# Shaping an antibody against urease subunit beta

How does an antibody grip a surface made mostly of strands? On urease subunit beta from Blochmanniella pennsylvanica, our site mixes nonpolar side chains with threonines, charged groups and exposed backbone. A binder must cover the former without leaving the polar groups unpartnered.

Our target: MIPGEFYISHGNIELNVGRQQVLVTIINTGDRPIQIGSHFHFYEVNSALKFNRVITRGFRLNIPSGTAIRFEPGQFRTVELVKYAGACKIYGFCKAIMGKLD

Our starting antibody Fv: VH: EVQLVESGAEVKKPGSSVKVSCKASGDINDPYAFSWVRQAPGQGLEWMGGIINFFDKANYAQKFQGRVTITADESTSTAYMELSSLRSEDTAVYYCARAAPPPVGSGKFMVVMDVWGQGTTVTVSS VL: QSALTQPASVSGSLGQSVTISCTGSSSDTGGYNYVSWYQQHPGKAPNLMIYDTKRSSGVSNRFSGSKSGNTASLTISGLQAEDEADYYCSSSAGSITLVFGGGTKLTVL

Here is the predicted structure of the unmutated complex.
């Protein structure tokens, strides 16, 4: 049994076992909706979304593959992110991965 | 842990203004809002308005529009609420609170006041 | 236009359960689907107890929140003397715009 394992997503299997998760509070300061897909690198999302951006390097939304979250204008909400698979185990290599994603 | 400390009690004459400060301390790297809530003696809680630290525009309750000004100084993590044209019915305790979305996984919007200042008593008397 | 309606007072005996209701004027607005609950003892700042149906950190499991239609409910089981306080429901009416119910005074008999 792998500690911390709670669920397996249907379709594209994404295991959260051993992955670092972070909660991020976001405000959409823009005047238009912003939609962020499940696989998008959160550090690079639209700059009208304001949040503690630096901690999101190598993270994506912890939502089912192929889904998205829509941030309405003025929306203030907290979302859960998950690190890309294997990133925590290869912290030295996370610099290279984040550089490519950056 | 976030803490909020408000300025001290005030005694004011009718027609004057009062400015209450609210300083946040602790880990405040995420966006947060300063929210102002007042409570007259023996009465309920009344939301007055608020301001998000990264956003330069305050939101006000309709009842207070035109009399209240809420500002924030990001560099000192301090918000200010100024209430003008004071009347005796403005005698109340004025709370600041941190308003933030809780860690819920829903697609719905929710904001709560999870940290409160100690309250500032403002007394308006001739 | 939105309003939150609470009973002015409720009472219960030690060890019993009590439920406080909070009814919105419309459940179809984005700001009224989720209700939070605050406890306030005399002379103290309010304290967040429940957001939606979840307990805030450090809140006893004697406190629970539920919702059905336009009504949210706060249930306090195993009433203790310390539970005697004012209770307020609140909801968001915009980005950071909030409304409060009128408050409910709980008396423990």
């Amino acid at each position: 049994m792998i500690p911390g394992e709670f669920y397996i997503s249907h379709g594209n299997i994404e295991l959260n076992v051993g992955r670092q998760q972070v909660l991020v509070t976001i405000i959409n300061t823009g005047d238009r909706p912003i939609q962020i897909g499940s696989h998008f690198h959160f550090y690079e999302v639209n700059s009208a979304l304001k949040f503690n951006r630096v901690i999101t390097r190598g993270f994506r939304l912890n939502i089912p593959s192929g889904t998205a979250i829509r941030f309405e204008p003025g929306q203030f909400r907290t979302v859960e992110l998950v690190k890309y698979a294997g990133a925590c185990k290869i912290y030295g290599f996370c610099k290279a991965i984040m550089g490519k994603l950056d | 842990e976030v803490q909020l400390v408000e300025s001290g009690a005030e005694v004011k004459k009718p027609g004057s203004s009062v400015k209450v400060s609210c300083k946040a301390s602790g880990d405040i790297n995420d966006p947060y809002a300063f929210s102002w809530v007042r409570q007259a003696p023996g009465q309920g809680l009344e939301w007055m308005g608020g301001i998000i630290n990264f956003f330069d525009k305050a939101n006000y309750a309709q009842k207070f529009q035109g009399r209240v000004t809420i500002t924030a100084d990001e560099s000192t993590s301090t918000a200010y609420m100024e209430l003008s044209s004071l009347r005796s019915e403005d005698t109340a305790v004025y709370y600041c609170a941190r308003a933030a979305p809780p860690p819920v996984g829903s697609g719905k919007f929710m904001v709560v006041m999870d940290v409160w200042g100690q309250g500032t008593t403002v007394t308006v008397s001739s | 236009q939105s309003a939150l309606t609470q009973p002015a007072s409720v009472s219960g005996s030690l060890g019993q359960s009590v439920t406080i209701s909070c009814t919105g004027s419309s459940s179809d607005t984005g700001g009224y689907n989720y209700v939070s609950w605050y406890q306030q003892h005399p002379g103290k700042a309010p304290n967040l107890m429940i957001y939606d149906t979840k307990r805030s950190s450090g809140v006893s499991n004697r406190f629970s929140g539920s919702k059905s239609g336009n009504t949210a409910s706060l249930t306090i089981s195993g009433l203790q003397a310390e539970d005697e306080a004012d209770y307020y429901c609140s909801s968001s009416a915009g980005s950071i715009t909030l409304v409060f119910g009128g408050g409910t005074k709980l008396t423990v008999l």

All the structures and binding effects that follow are computed, and none is measured. Numbering runs sequentially along each chain. Antibody residues are marked heavy or light, and unmarked residues belong to the target.

## 1. Heavy Phe54 to Val

We begin with heavy Phe54 to Val, which is predicted to be tolerated. This CDR-H2 phenylalanine has no steady partner, whereas valine rests against target Lys50. Meanwhile, heavy Phe109 loses Gln75, perhaps offsetting that contact. The starting design remains the running best.

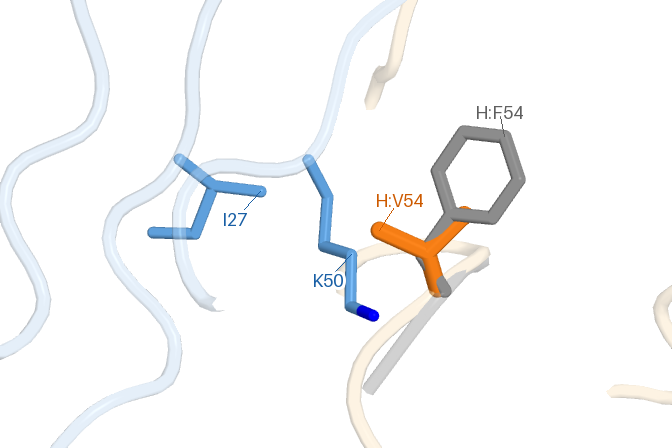
Heavy Phe54 to Val, with the old side chain gray, the new one orange, and target Ile27 and Lys50 blue. Dashes in these pictures mark polar contacts in a single prediction; the discussion ignores those that don't recur across predictions.

## 2. Heavy Asn29 to Ser

Heavy Asn29 to Ser, in CDR-H1, probably underperforms in silico. The asparagine only grazes target Asn52, and the serine variant cannot be placed reliably, so the contacts offer no explanation. We keep asparagine.

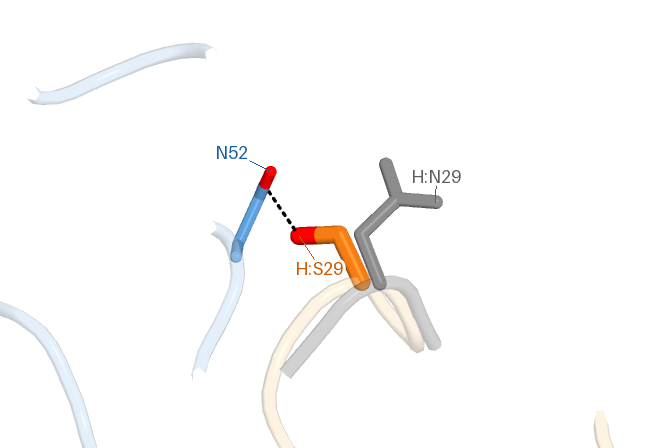
Heavy Asn29 to Ser beside target Asn52.

## 3. Heavy Asp30 to Glu

Next door, heavy Asp30 to Glu leaves predicted binding about the same. Aspartate lies against target Thr25, while glutamate, one methylene longer, hydrogen-bonds to its backbone. Heavy Lys108 also meets Arg77, and light Ser95 meets Gln75. These additions bring no clear benefit, so aspartate stays.

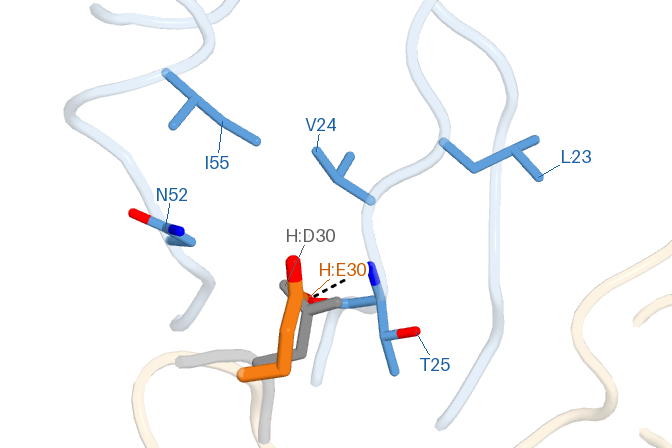
Heavy Asp30 to Glu near target Val24, Thr25 and Asn52.

## 4. Heavy Pro102 to Val and heavy Ser106 to Gly

In CDR-H3, heavy Pro102 to Val with heavy Ser106 to Gly is predicted to diminish binding. The proline brushes target Thr78, the serine has no lasting contact, and the variant finds no dependable pose. Both substitutions free the backbone, so the loop may become too mobile. We keep neither.

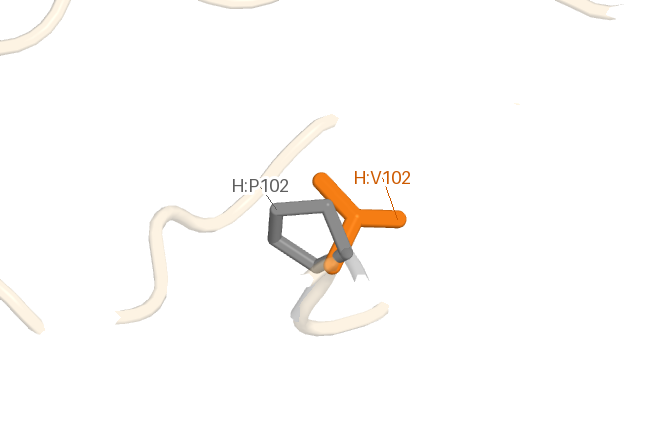
Heavy Pro102 to Val, with no target residue close enough to draw.

## 5. Heavy Ala100 to His and heavy Phe109 to Asn

With heavy Ala100 to His and heavy Phe109 to Asn, both in CDR-H3, the modelled interaction gets stronger. Alanine scarcely reaches target Phe76, but histidine hydrogen-bonds to Thr25. Asparagine trades phenylalanine's packing against Gln75 for faint contact with Gln75 and Phe76. A partner for the threonine hydroxyl may help, though we cannot separate the substitutions. Both enter the running best.

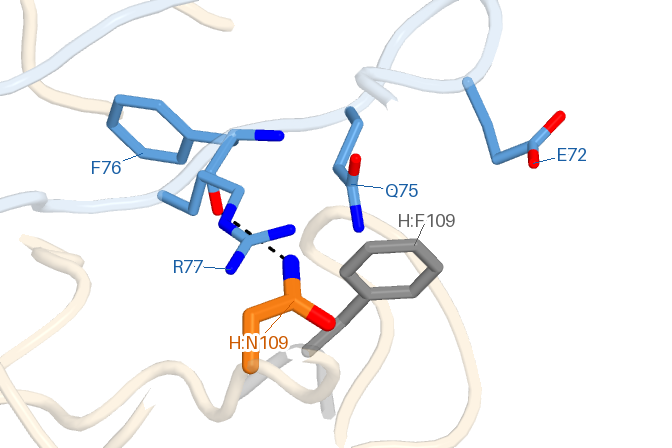
Heavy Phe109 to Asn near target Glu72, Gln75, Phe76 and Arg77.

## 6. Heavy Asp30 to Glu and heavy Phe55 to Leu

Pairing heavy Asp30 to Glu with heavy Phe55 to Leu is predicted to be neutral. Glutamate keeps the packing against target Thr25 and bonds to its backbone, and heavy Asn109 picks up Arg77. In CDR-H2, however, leucine only skims Thr29, where the larger ring rested. The effects may cancel, and the running best stands.

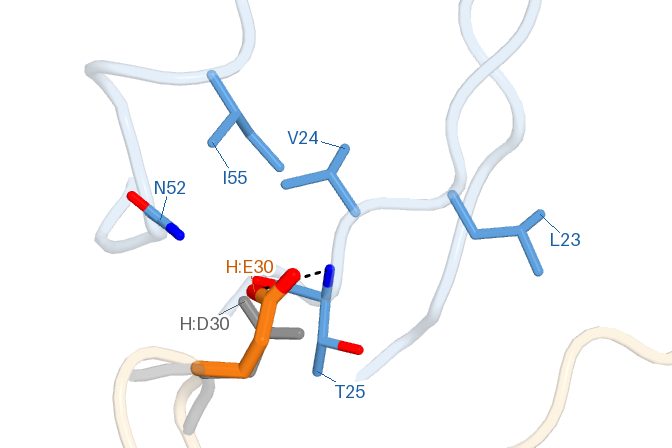
Heavy Asp30 to Glu with target Leu23, Thr25 and Asn52.

## 7. Heavy Asp30 to Glu and heavy Ala99 to Leu

Heavy Asp30 to Glu with heavy Ala99 to Leu makes little difference in silico. Glutamate now hydrogen-bonds to both backbone and side chain of target Thr25, while the CDR-H3 leucine, like alanine, hardly engages Phe76. Heavy Pro31 and heavy Phe55 gain packing, but heavy His100 and light Ser95 lose hydrogen bonds, and light Ile96 leaves Phe76. Contacts seem merely redistributed, and we adopt neither substitution.

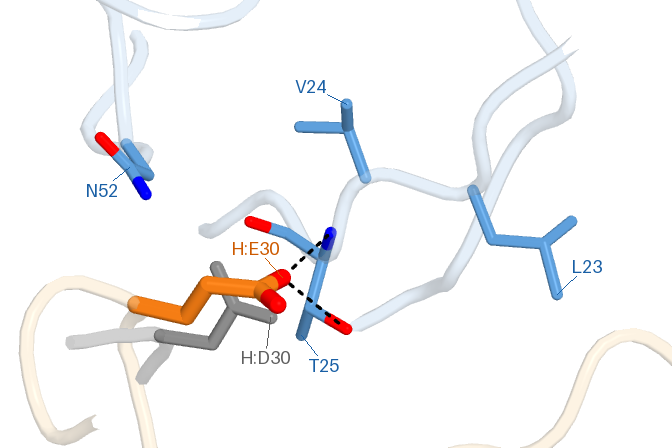
Heavy Asp30 to Glu alongside target Leu23, Val24, Thr25 and Asn52.

## 8. Heavy Ile52 to Trp and light Ser95 to Leu

Together, heavy Ile52 to Trp and light Ser95 to Leu are predicted to be damaging. The CDR-H2 isoleucine sits against target Ile27 and Phe76, and the CDR-L3 serine hydrogen-bonds to the Gly74 backbone. Tryptophan may be too bulky, and leucine lacks a hydroxyl, but the new pose is too uncertain to confirm either explanation. Both are dropped.

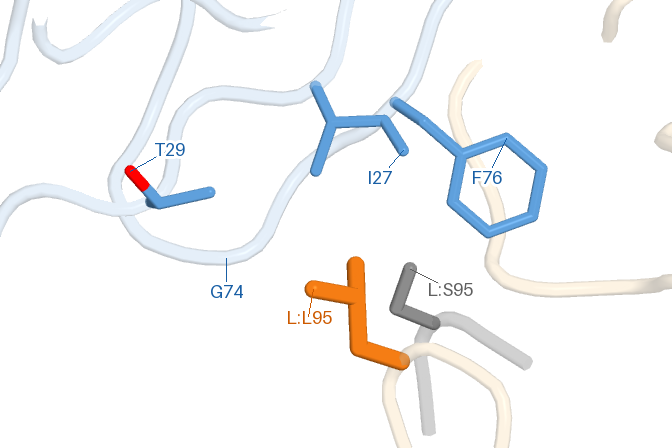
Light Ser95 to Leu near target Ile27, Thr29, Gly74 and Phe76, with the old binder laid onto the new pose.

## 9. Heavy His100 to Arg and heavy Asn109 to Phe

The modelled interaction holds steady with heavy His100 to Arg and heavy Asn109 to Phe. Arginine preserves the hydrogen bond to target Thr25, suggesting that another donor can serve. The restored ring lies against Glu72 and Gln75, where asparagine made little contact. The backbone bond to Thr78 passes from heavy Pro101 to heavy Pro102, among other shifts. We retain the running best.

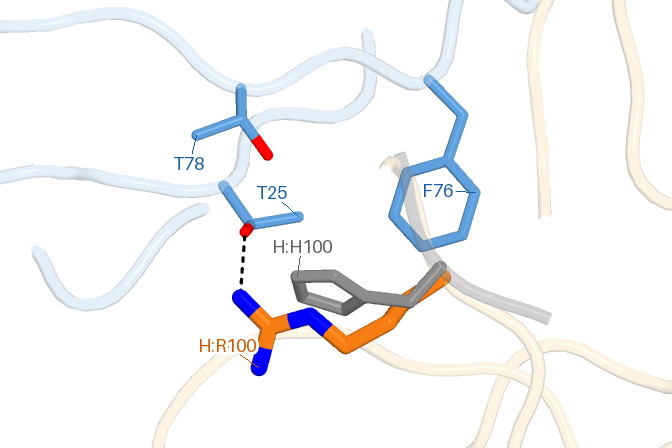
Heavy His100 to Arg near target Thr25, Phe76 and Thr78.

## 10. Heavy Pro102 to Met and heavy Gly107 to Asn

Heavy Pro102 to Met plus heavy Gly107 to Asn is predicted to boost binding. Methionine gives up proline's marginal contact with target Thr78. Where glycine only grazed Arg77, asparagine hydrogen-bonds to it through its own backbone. Heavy Asn109 also gains Arg77 packing and a bond to the Thr78 backbone, although light Ser95 loses its bond to Gly74. Plausibly, CDR-H3 now fits the strand better. We carry both forward.

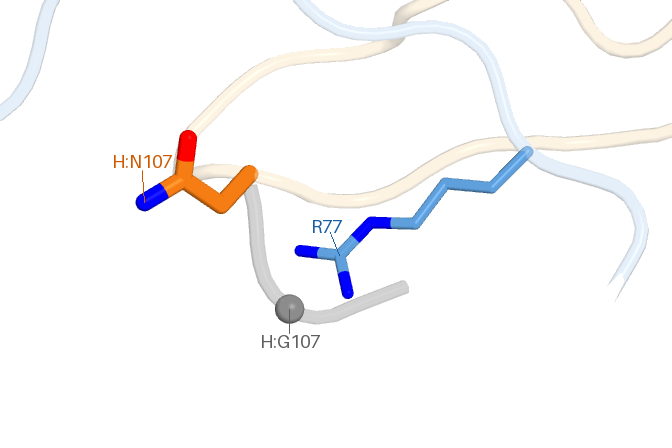
Heavy Gly107 to Asn beside target Arg77, with the old binder laid onto the new pose.

## 11. Heavy Asp30 to Glu and heavy Asn53 to Ala

The variant combining heavy Asp30 to Glu and heavy Asn53 to Ala outperforms the running best in silico. Glutamate adds a backbone hydrogen bond to the existing packing against target Thr25. Heavy position 53, in CDR-H2, has no steady contact before or after, so any effect there is presumably indirect. Heavy Pro31 gains Lys50, and heavy Ala33 gains Phe76. Both substitutions stay.

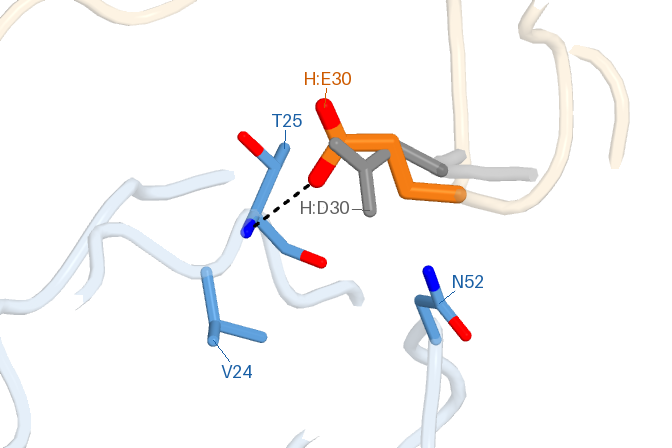
Heavy Asp30 to Glu beside target Val24, Thr25 and Asn52.

## 12. Heavy Glu30 to Asp

With the reversal heavy Glu30 to Asp, the antibody is predicted to bind worse. Aspartate still touches target Thr25 but loses the backbone bond, and heavy Pro31 and heavy Phe54 both leave Lys50. This isolates a benefit of glutamate, which we keep. Yet the same bond brought no net gain in variants 3, 6 and 7, so the longer side chain's value apparently depends on its surroundings.

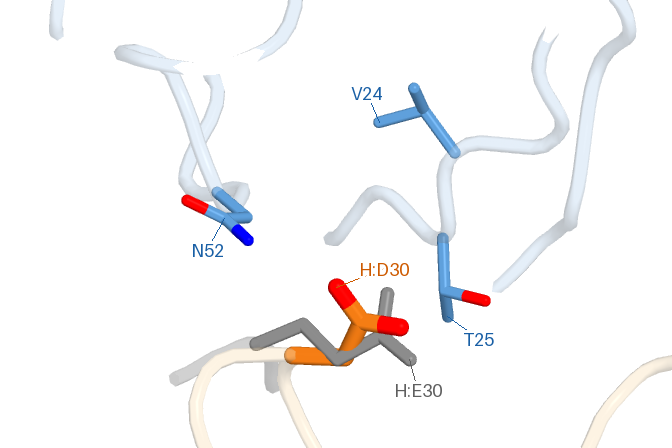
Heavy Glu30 to Asp beside target Val24, Thr25 and Asn52.

## 13. Heavy Phe54 to Trp

Heavy Phe54 to Trp is predicted to be advantageous. Phenylalanine by now contacts target Ile27 and Lys50, whereas tryptophan lies against Lys50 and Phe51. The broader indole may cover this loop more fully, while the small valine of variant 1 reached only Lys50. Although heavy Glu30 loses its Thr25 packing, this becomes the running best.

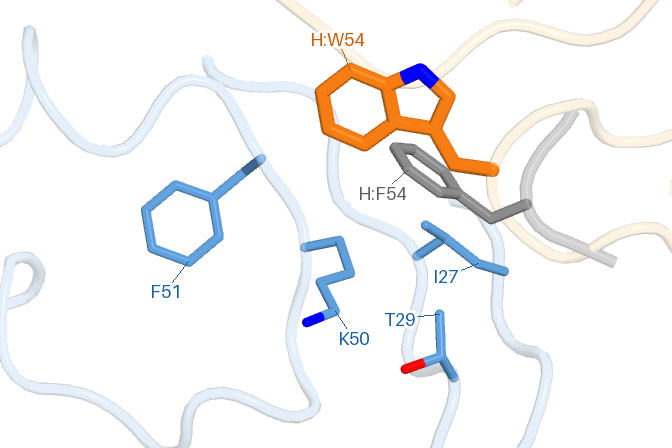
Heavy Phe54 to Trp among target Ile27, Thr29, Lys50 and Phe51.

## 14. Heavy Asn29 to Ser and heavy His100 to Lys

Heavy Asn29 to Ser with heavy His100 to Lys is predicted to be tolerated. Serine replaces packing against target Asn52 with a hydrogen bond, while lysine abandons Thr25 and just brushes Phe76. Heavy Glu30 and heavy Pro101 gain contacts as heavy Pro31 and heavy Pro103 lose some. The trade looks even, and neither substitution is kept.

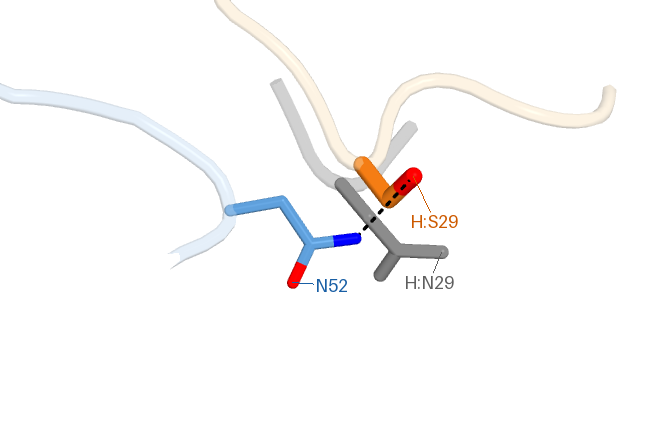
Heavy Asn29 to Ser next to target Asn52.

## 15. Heavy Pro103 to Leu

With heavy Pro103 to Leu, the modelled interaction gets slightly stronger. Proline rests against target Leu23 and Thr78, while leucine only skims those two and Glu80. The contacts do not explain this small gain in CDR-H3, but leucine is carried forward.

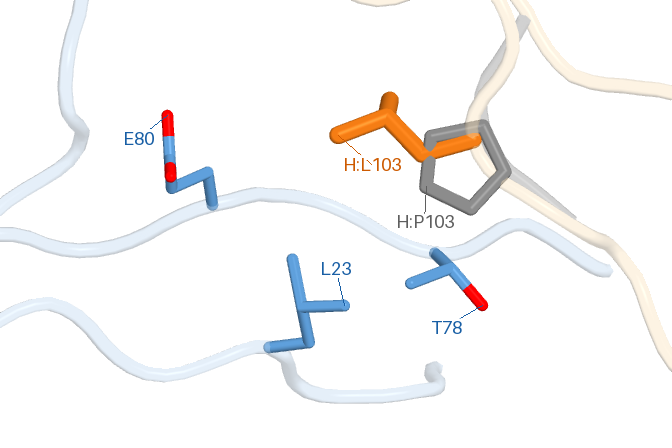
Heavy Pro103 to Leu near target Leu23, Thr78 and Glu80.

## What this target asks of a binder

Our overall best is variant 15: VH: EVQLVESGAEVKKPGSSVKVSCKASGDINEPYAFSWVRQAPGQGLEWMGGIIAWFDKANYAQKFQGRVTITADESTSTAYMELSSLRSEDTAVYYCARAHPMLVGSNKNMVVMDVWGQGTTVTVSS VL: QSALTQPASVSGSLGQSVTISCTGSSSDTGGYNYVSWYQQHPGKAPNLMIYDTKRSSGVSNRFSGSKSGNTASLTISGLQAEDEADYYCSSSAGSITLVFGGGTKLTVL

It carries heavy-chain Glu30, Ala53, Trp54, His100, Met102, Leu103, Asn107 and Asn109. It is predicted to bind far better than the start, with moderate confidence in the modelled interface.

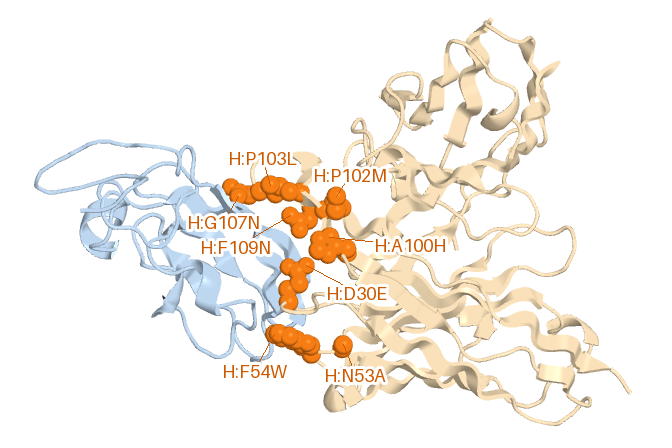
The whole final complex, with the target pale blue, the binder pale orange, and side chains that differ from the start as orange spheres.

The predictions favor nonpolar cover around target Ile27 and Phe76, supplied by heavy Pro31, heavy Ala33, heavy Ile52, heavy Phe55 and light Ile96. They also favor a broad aromatic at heavy position 54, against Lys50 and Phe51.

Along Arg77 and Thr78, they favor hydrogen bonds involving backbone, made by heavy Pro101, heavy Asn107 and heavy Asn109. Near Thr25, a polar side chain appears to suit heavy position 100. Glutamate beats aspartate at heavy position 30 in the later background, although it has no steady contact in the final model.

The predictions disfavor pairing valine at heavy 102 with glycine at heavy 106, or adding bulk at heavy 52 and light 95 together. They also caution us against trusting a new hydrogen bond alone, since its worth seems to depend on how the rest of the interface settles.